Student: The target is a bacterial DUF2835 family protein: MYQRLHVVLNIPSHQLLYYYEGAVDVVVAKTTDGRILRFPANILRSVVQSHGVYGKFELVFDENHKFVSITRIGDKS

The starting minibinder is: GSRKIRFTYEGEDGSTVEAEYDRETRLLRLRLEDGTVRWVFILEDDREELEEEIREVAREFLEWYEENR

Backbone model:
């Protein structure tokens, strides 16, 4: 059974510089239902906008907890 | 005021990890006794929840280290 988790992200572009320097391996965020989610930092690259990463996102993981997809599903909640 | 949160986590075998979180950059640096470093981006703004998340992340990193040394 795949896991579908929702997070609200508000990362301004100046904070993303540390990602691009190669320093950050993992992002820790709280899901909308209150759980702590840890995911590889590199998956944010697919959802970066000019102002940063903002909005509500769905992350999908497979039965082995491997990342499947990240999809923007809204502006914010 | 201080924008950094510092704390040392000690595992059951006496190994330690030093944690330093910068509230302005939202970056957590974890450093083991052998000099191994991990950087984690933590997006929590509430101080009490943030400190809990830092402890959990530090514990997990130390457990990883114990399994891989």
């Amino acid at each position: 059974m795949y896991q579908r988790l929702h997070v609200v992200l508000n990362i301004p572009s100046h904070q993303l510089l540390y990602y691009y320097e190669g320093a950050v391996d993992v992002v820790v965020a709280k899901t909308t239902d209150g759980r702590i989610l840890r995911f590889p930092a590199n998956i944010l690259r697919s959802v970066v906008q000019s102002h940063g990463v903002y909005g509500k996102f769905e992350l999908v993981f497979d039965e082995n907890h491997k990342f499947v997809s990240i999809t923007r599903i809204g502006d914010k909640s | 005021g201080s924008r950094k949160i510092r704390f040392t986590y000690e595992g059951e075998d006496g190994s330690t990890v030093e944690a330093e979180y910068d509230r302005e950059t939202r970056l957590l640096r974890l450093r083991l006794e052998d000099g191994t470093v991990r950087w984690v981006f933590i997006l929590e703004d509430d101080r009490e929840e943030l400190e809990e998340e830092i402890r959990e992340v530090a514990r997990e990193f130390l457990e990883w280290y114990e399994e891989n040394r």

Tutor: All structures and outcomes here are a structural model's predictions, plausible but not verified by measurement.

Student: Evaluate E49Q+E60D: better binder, worse binder, or equivalent?

Tutor: Predicted to be about equivalent. Neutral Gln49 gives up the salt bridge to target Lys30, while the shorter Asp60 still pairs with target Arg38. Binder Glu53 also gains contact with target Val28. The lost bridge may be dispensable or compensated. The starting design remains the template.

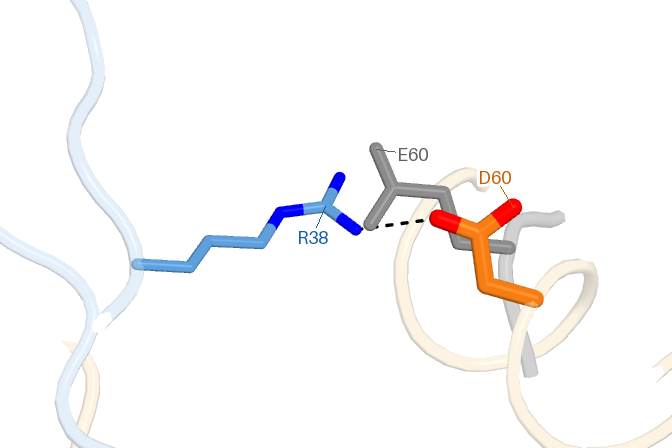
E60D near target Arg38, with the old side chain gray, the new one orange and target residues blue. Throughout, dashed lines are the polar contacts of just the one model drawn; some don't hold up in repeat predictions, and the text doesn't count them.

Student: Does L43H compromise recognition of the target?

Tutor: No, predicted recognition improves. In this binder loop, Leu43 lies against target Ile11 and Val27. Histidine trades Val27 for Leu9 and Ala29, keeps the backbone hydrogen bond to Val28, and adds a hydrogen bond to the backbone of target Asn10. A ring that can both pack and hydrogen-bond seems to suit this spot. This becomes the template.

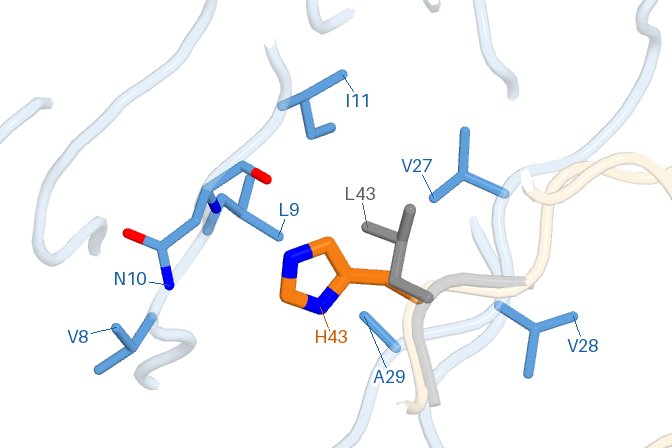
L43H with target Leu9, Asn10, Ile11, Val27 and Ala29.

Student: Would you expect V40P+E49Q to destabilise the binder–target complex?

Tutor: Yes, likely severely, and no reliable binding arrangement emerges. Binder Val40 rests on target Val26, within the fourth strand, which pairs backbone to backbone with the target. Proline lacks an amide hydrogen and distorts strands, making it the main suspect, especially as E49Q was tolerated earlier. The template stays.

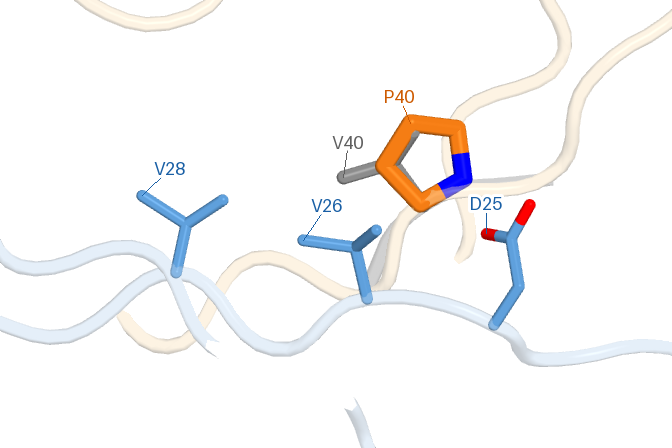
V40P beside target Asp25, Val26 and Val28.

Student: Evaluate Y9F+H43L+E44I+E56R: better, worse, or equivalent?

Tutor: Better, by prediction. Binder position 9 makes no lasting target contact either way, and Leu43 returns to target Ile11 and Val27. Ile44 exchanges a salt bridge with target Lys30 for hydrophobic contact with Ile36. In the binder's helix, Arg56 lies against target Arg38, replacing a salt bridge with like charges. The new packing may outweigh those losses, but no edit can be credited alone. All four enter the template.

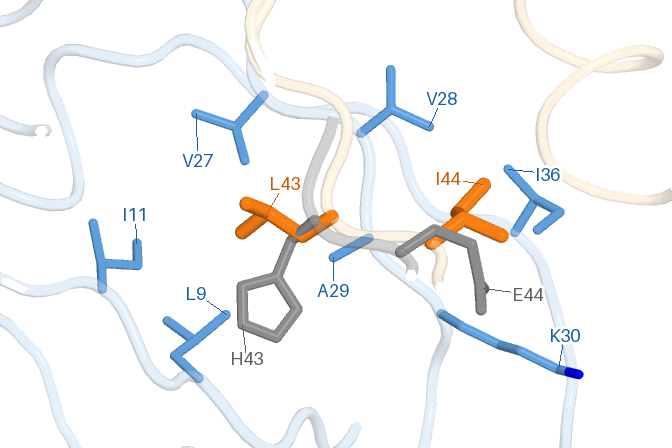
H43L+E44I with target Ile11, Val27, Lys30 and Ile36.

Student: Does V40Y+I42V+E53I+R56F compromise recognition?

Tutor: No, predicted recognition is essentially unaffected. Tyr40 and Val42 still cover target Val26 and Val28, so these strand positions appear to accept different sizes. In the helix, Ile53 keeps target Ile36 but loses Val28, and Phe56 only grazes target Arg38. Binder Ile44 shifts from target Ile36 to Ala29 and Lys30. The template is unchanged.

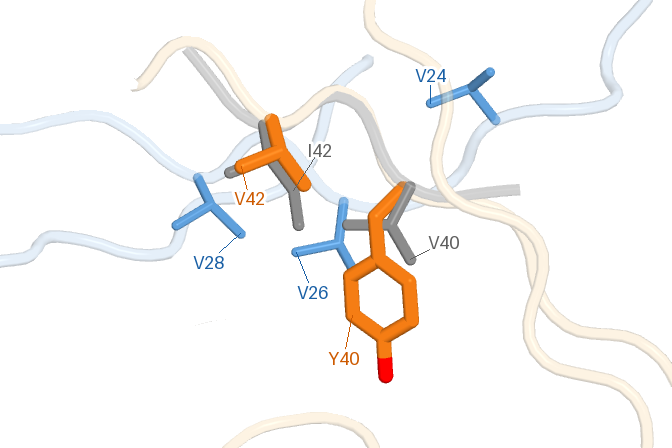
V40Y+I42V facing target Val24, Val26 and Val28.

Student: Would you expect R26E+R38Q to destabilise the complex?

Tutor: Yes, it is likely much less stable. From the third strand, binder Arg26 hydrogen-bonds to target Gln15 and the backbone of Asn10. Glutamate makes neither bond and cannot donate to a backbone carbonyl. Gln38 loses the salt bridge to target Asp25, and binder Phe41 slips off target Ile11. Either edit could contribute, and neither is kept.

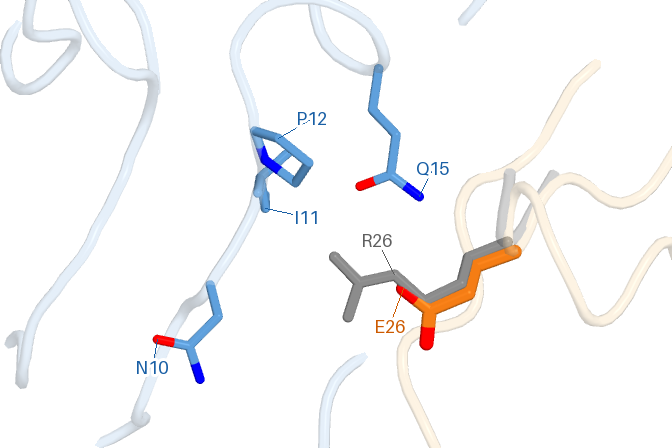
R26E near target Asn10, Ile11 and Gln15.

Student: Evaluate R26K on its own.

Tutor: A worse binder is predicted. Lysine keeps the positive charge but holds neither target Asn10 nor Gln15, and a new contact between binder Phe41 and target Tyr19 does not compensate. This suggests that arginine's reach and branched hydrogen-bonding tip matter beyond its charge. Arg26 stays.

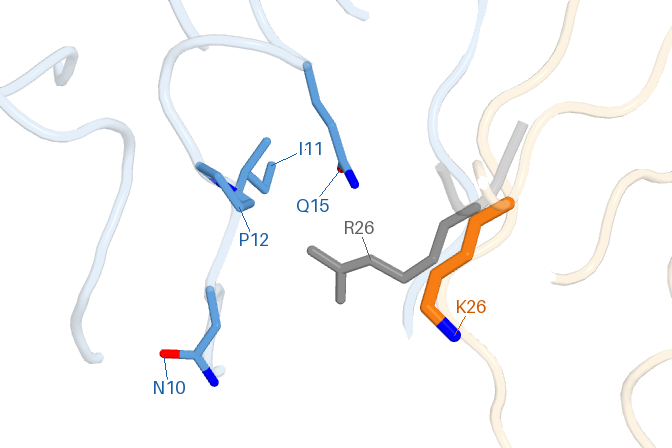
R26K beside target Asn10, Pro12 and Gln15.

Student: Does F41T+E53Y compromise recognition?

Tutor: Yes, in the prediction it does. Binder Phe41, in the pairing strand, contacts target Ile11, Gln15 and Val27. Threonine keeps Val27 and the backbone bonds and hydrogen-bonds to target Tyr19, but loses Ile11 and Gln15. Tyr53 adds contact with target Arg38, while binder Trp39 loses its backbone bond to target Asp25. A small polar residue may fill this hydrophobic site poorly, though E53Y could share responsibility. The template stands.

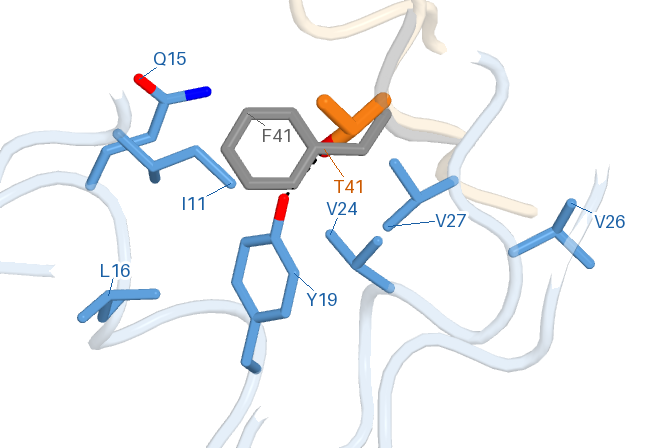
F41T among target Ile11, Gln15, Tyr19 and Val27.

Student: Would you expect R38E+I42Q+L43Y+E60L to destabilise the complex?

Tutor: Yes, likely a great deal, and the binder cannot be placed with confidence. Judging from the template, Glu38 would repel target Asp25, Gln42 would put a polar group on Val28, and Tyr43 might crowd Ile11 and Val27. Leu60 cannot form a salt bridge with target Arg38. Their effects cannot be separated, and all are dropped.

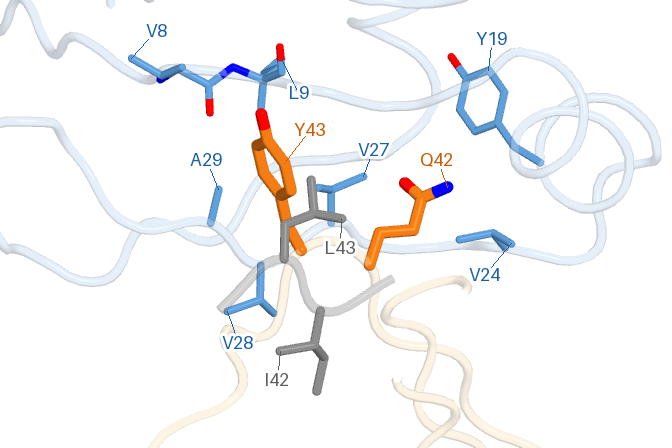
L43Y+I42Q laid onto the template's pose, near target Leu9, Val27, Val28 and Ala29.

Student: Evaluate W39F+F41L+L43M+E49Y.

Tutor: Predicted to be a much worse binder. Phe39 still touches target Val24 but loses Ala23 and the backbone bond to Asp25. Leu41 moves from target Ile11 and Gln15 toward Tyr19, and Met43 trades Val27 for Leu9 and Ala29. Tyr49 leans on target Lys30 without a salt bridge. Weaker strand pairing may contribute, but the contacts do not clearly explain so large a drop. The template is retained.

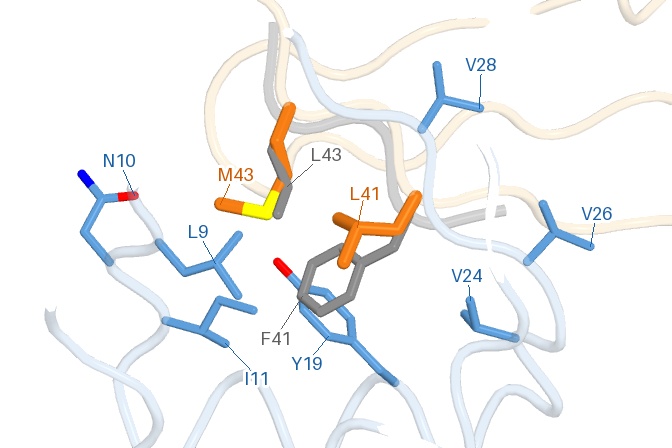
F41L+L43M with target Leu9, Ile11, Tyr19 and Val28.

Student: Does R26T+V40A+F41G+L43D compromise recognition?

Tutor: Yes, predicted recognition suffers. Thr26 loses the hydrogen bonds to target Asn10 and Gln15, and Ala40 hardly reaches Val26. Gly41 and Asp43 keep their backbone bonds but no longer cover target Ile11 and Val27. Strand pairing seemingly needs side-chain support, though the edits' shares are unknown. None is carried forward.

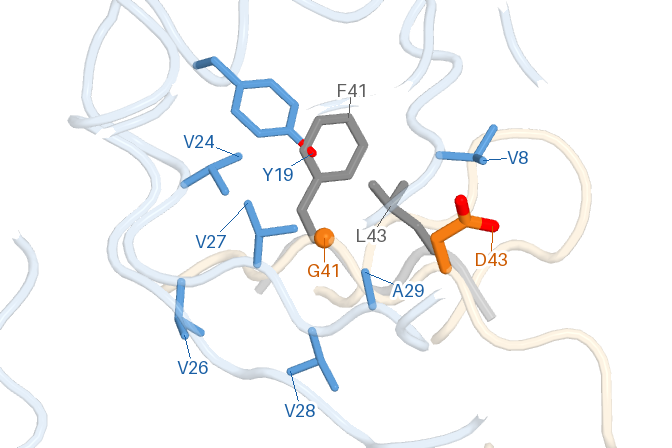
F41G+L43D opposite target Val26, Val27 and Val28.

Student: Would you expect W39V+F41L to destabilise the complex?

Tutor: No, it is likely stabilised. Val39, a good strand former, gives up target Ala23 but keeps Val24 and the backbone bond to Asp25. Leu41 again leaves target Ile11 and Gln15 for Tyr19, retaining Val27. Binder Leu27 gains target Tyr19 and Val24, and binder Thr25 makes a backbone hydrogen bond to Tyr19. The smaller side chains may let the binder settle against the target's helix. F41L also appeared in a much worse design, so credit belongs to the pair, which joins the template.

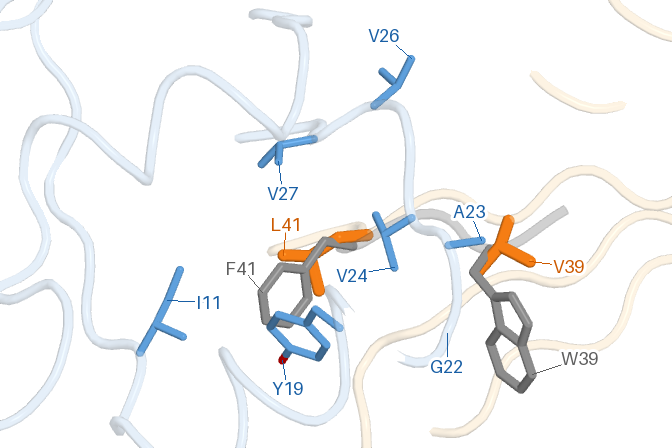
W39V+F41L with target Ile11, Tyr19, Ala23, Val24 and Val27.

Student: Evaluate L43A.

Tutor: Much worse, according to the prediction. Alanine keeps the backbone bond to target Val28 but loses leucine's contacts with Ile11 and Val27. Binder Arg26 also loses its hydrogen bond to target Gln15. Since histidine did well here too, the position probably needs enough bulk to reach the target. Leu43 stays.

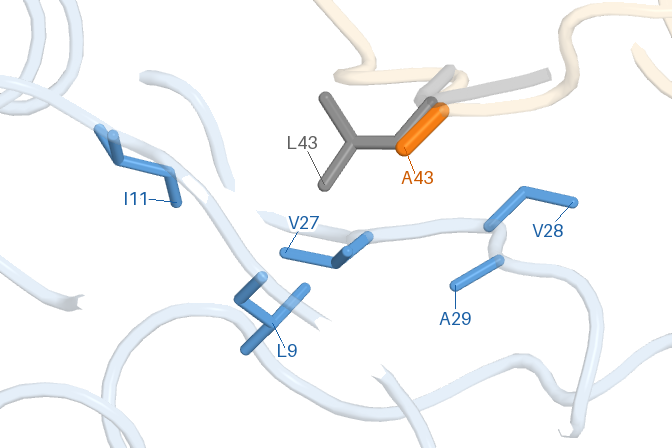
L43A near target Leu9, Ile11 and Val27.

Student: Does L27F+I42L compromise recognition?

Tutor: Yes, predicted recognition falls sharply. Leu27, in the binder's third strand, nestles against target Tyr18, Tyr19 and Val24. Phenylalanine keeps Val24 and picks up Gln15, but loses both tyrosines. Binder Thr25 and Leu41 lose their tyrosine contacts too. Leu42 still touches target Val28, so the larger ring looks the likelier cause, though it is not tested alone. The template holds.

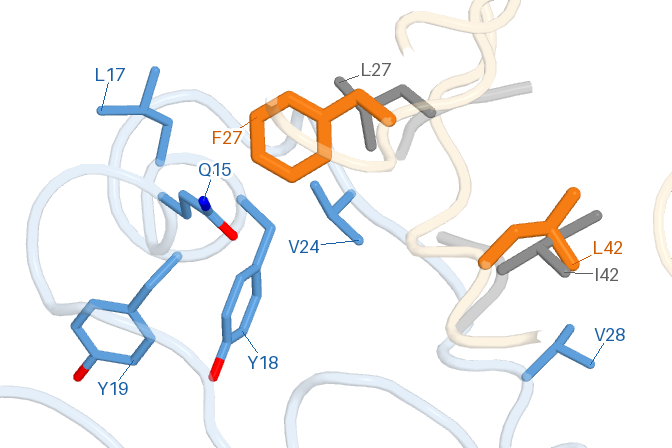
L27F+I42L with target Gln15, Tyr18, Tyr19, Val24 and Val28.

Student: Would you expect V57S to destabilise the complex?

Tutor: No, stability likely stays about the same. Val57, in the binder's helix, only brushes target Arg38, and serine makes no lasting contact. Elsewhere, binder Arg38 loses its salt bridge to target Asp25, Leu27 leaves target Val24, and Leu43 leaves target Val27, all at little apparent cost. The template keeps valine.

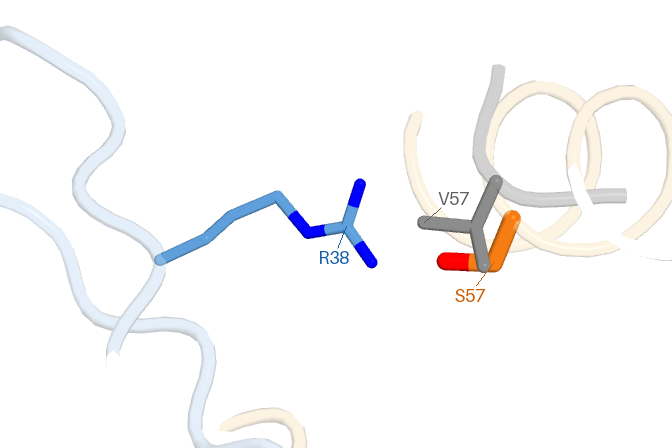
V57S near target Arg38.

Student: Evaluate R38K+V57S.

Tutor: A better binder is predicted. In the pairing strand, Lys38 only skims target Asp25 and Val26, without arginine's salt bridge. Ser57 again makes no lasting contact, and the same contacts with target Val24 and Val27 disappear. Because V57S alone changed little, the gain points to R38K, at least alongside serine, but the contacts do not explain it. Both edits enter the template.

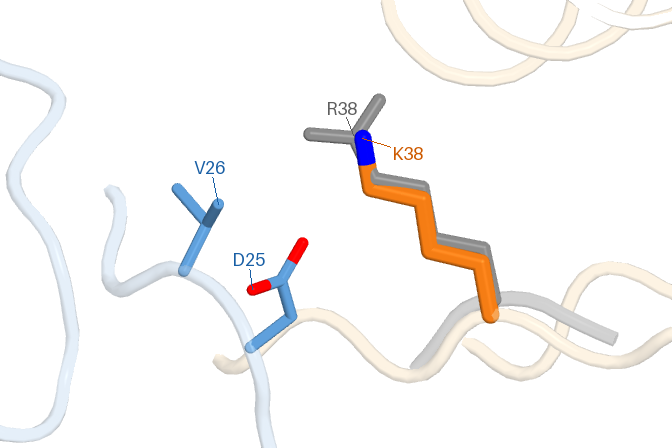
R38K beside target Asp25 and Val26.

Student: Which design is best overall?

Tutor: That last one, predicted to be far better than the start, with a confidently modelled interface. It carries Y9F+R38K+W39V+F41L+E44I+E56R+V57S: GSRKIRFTFEGEDGSTVEAEYDRETRLLRLRLEDGTVKVVLILIDDREELEEEIRRSAREFLEWYEENR

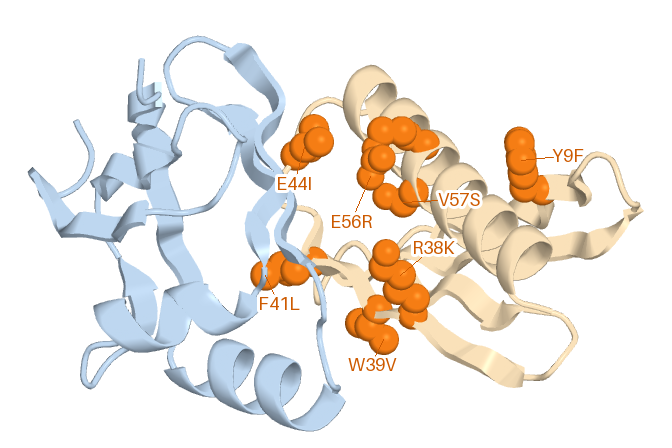
The final complex, with the target pale blue, the binder pale orange and side chains that differ from the start as orange spheres.

Student: What does this target want from a binder?

Tutor: The predictions favor a strand whose backbone, at binder positions 39, 41 and 43, pairs with target Asp25, Val26 and Val28. Around it they favor hydrophobic side chains: Val39 with Leu41 against target Val24, Tyr19 and Val27, nonpolar surfaces at 40 and 42 over target Val26 and Val28, and Ile44 by target Ile36. Binder Leu27 and Thr25 engage target Tyr18 and Tyr19.

They also favor leucine or histidine at binder position 43 and arginine at 26, although neither side chain keeps steady contacts in the final model. Lysine suits binder position 38. The binder's helix tolerates more variety, and individual salt bridges often seem expendable.

The predictions argue against shrinking Leu43 or replacing Arg26. Less certainly, since these edits came in combinations, they disfavor proline in the pairing strand, small or polar residues at 41, a bulky ring at 27, and acidic residues at 38 or 43.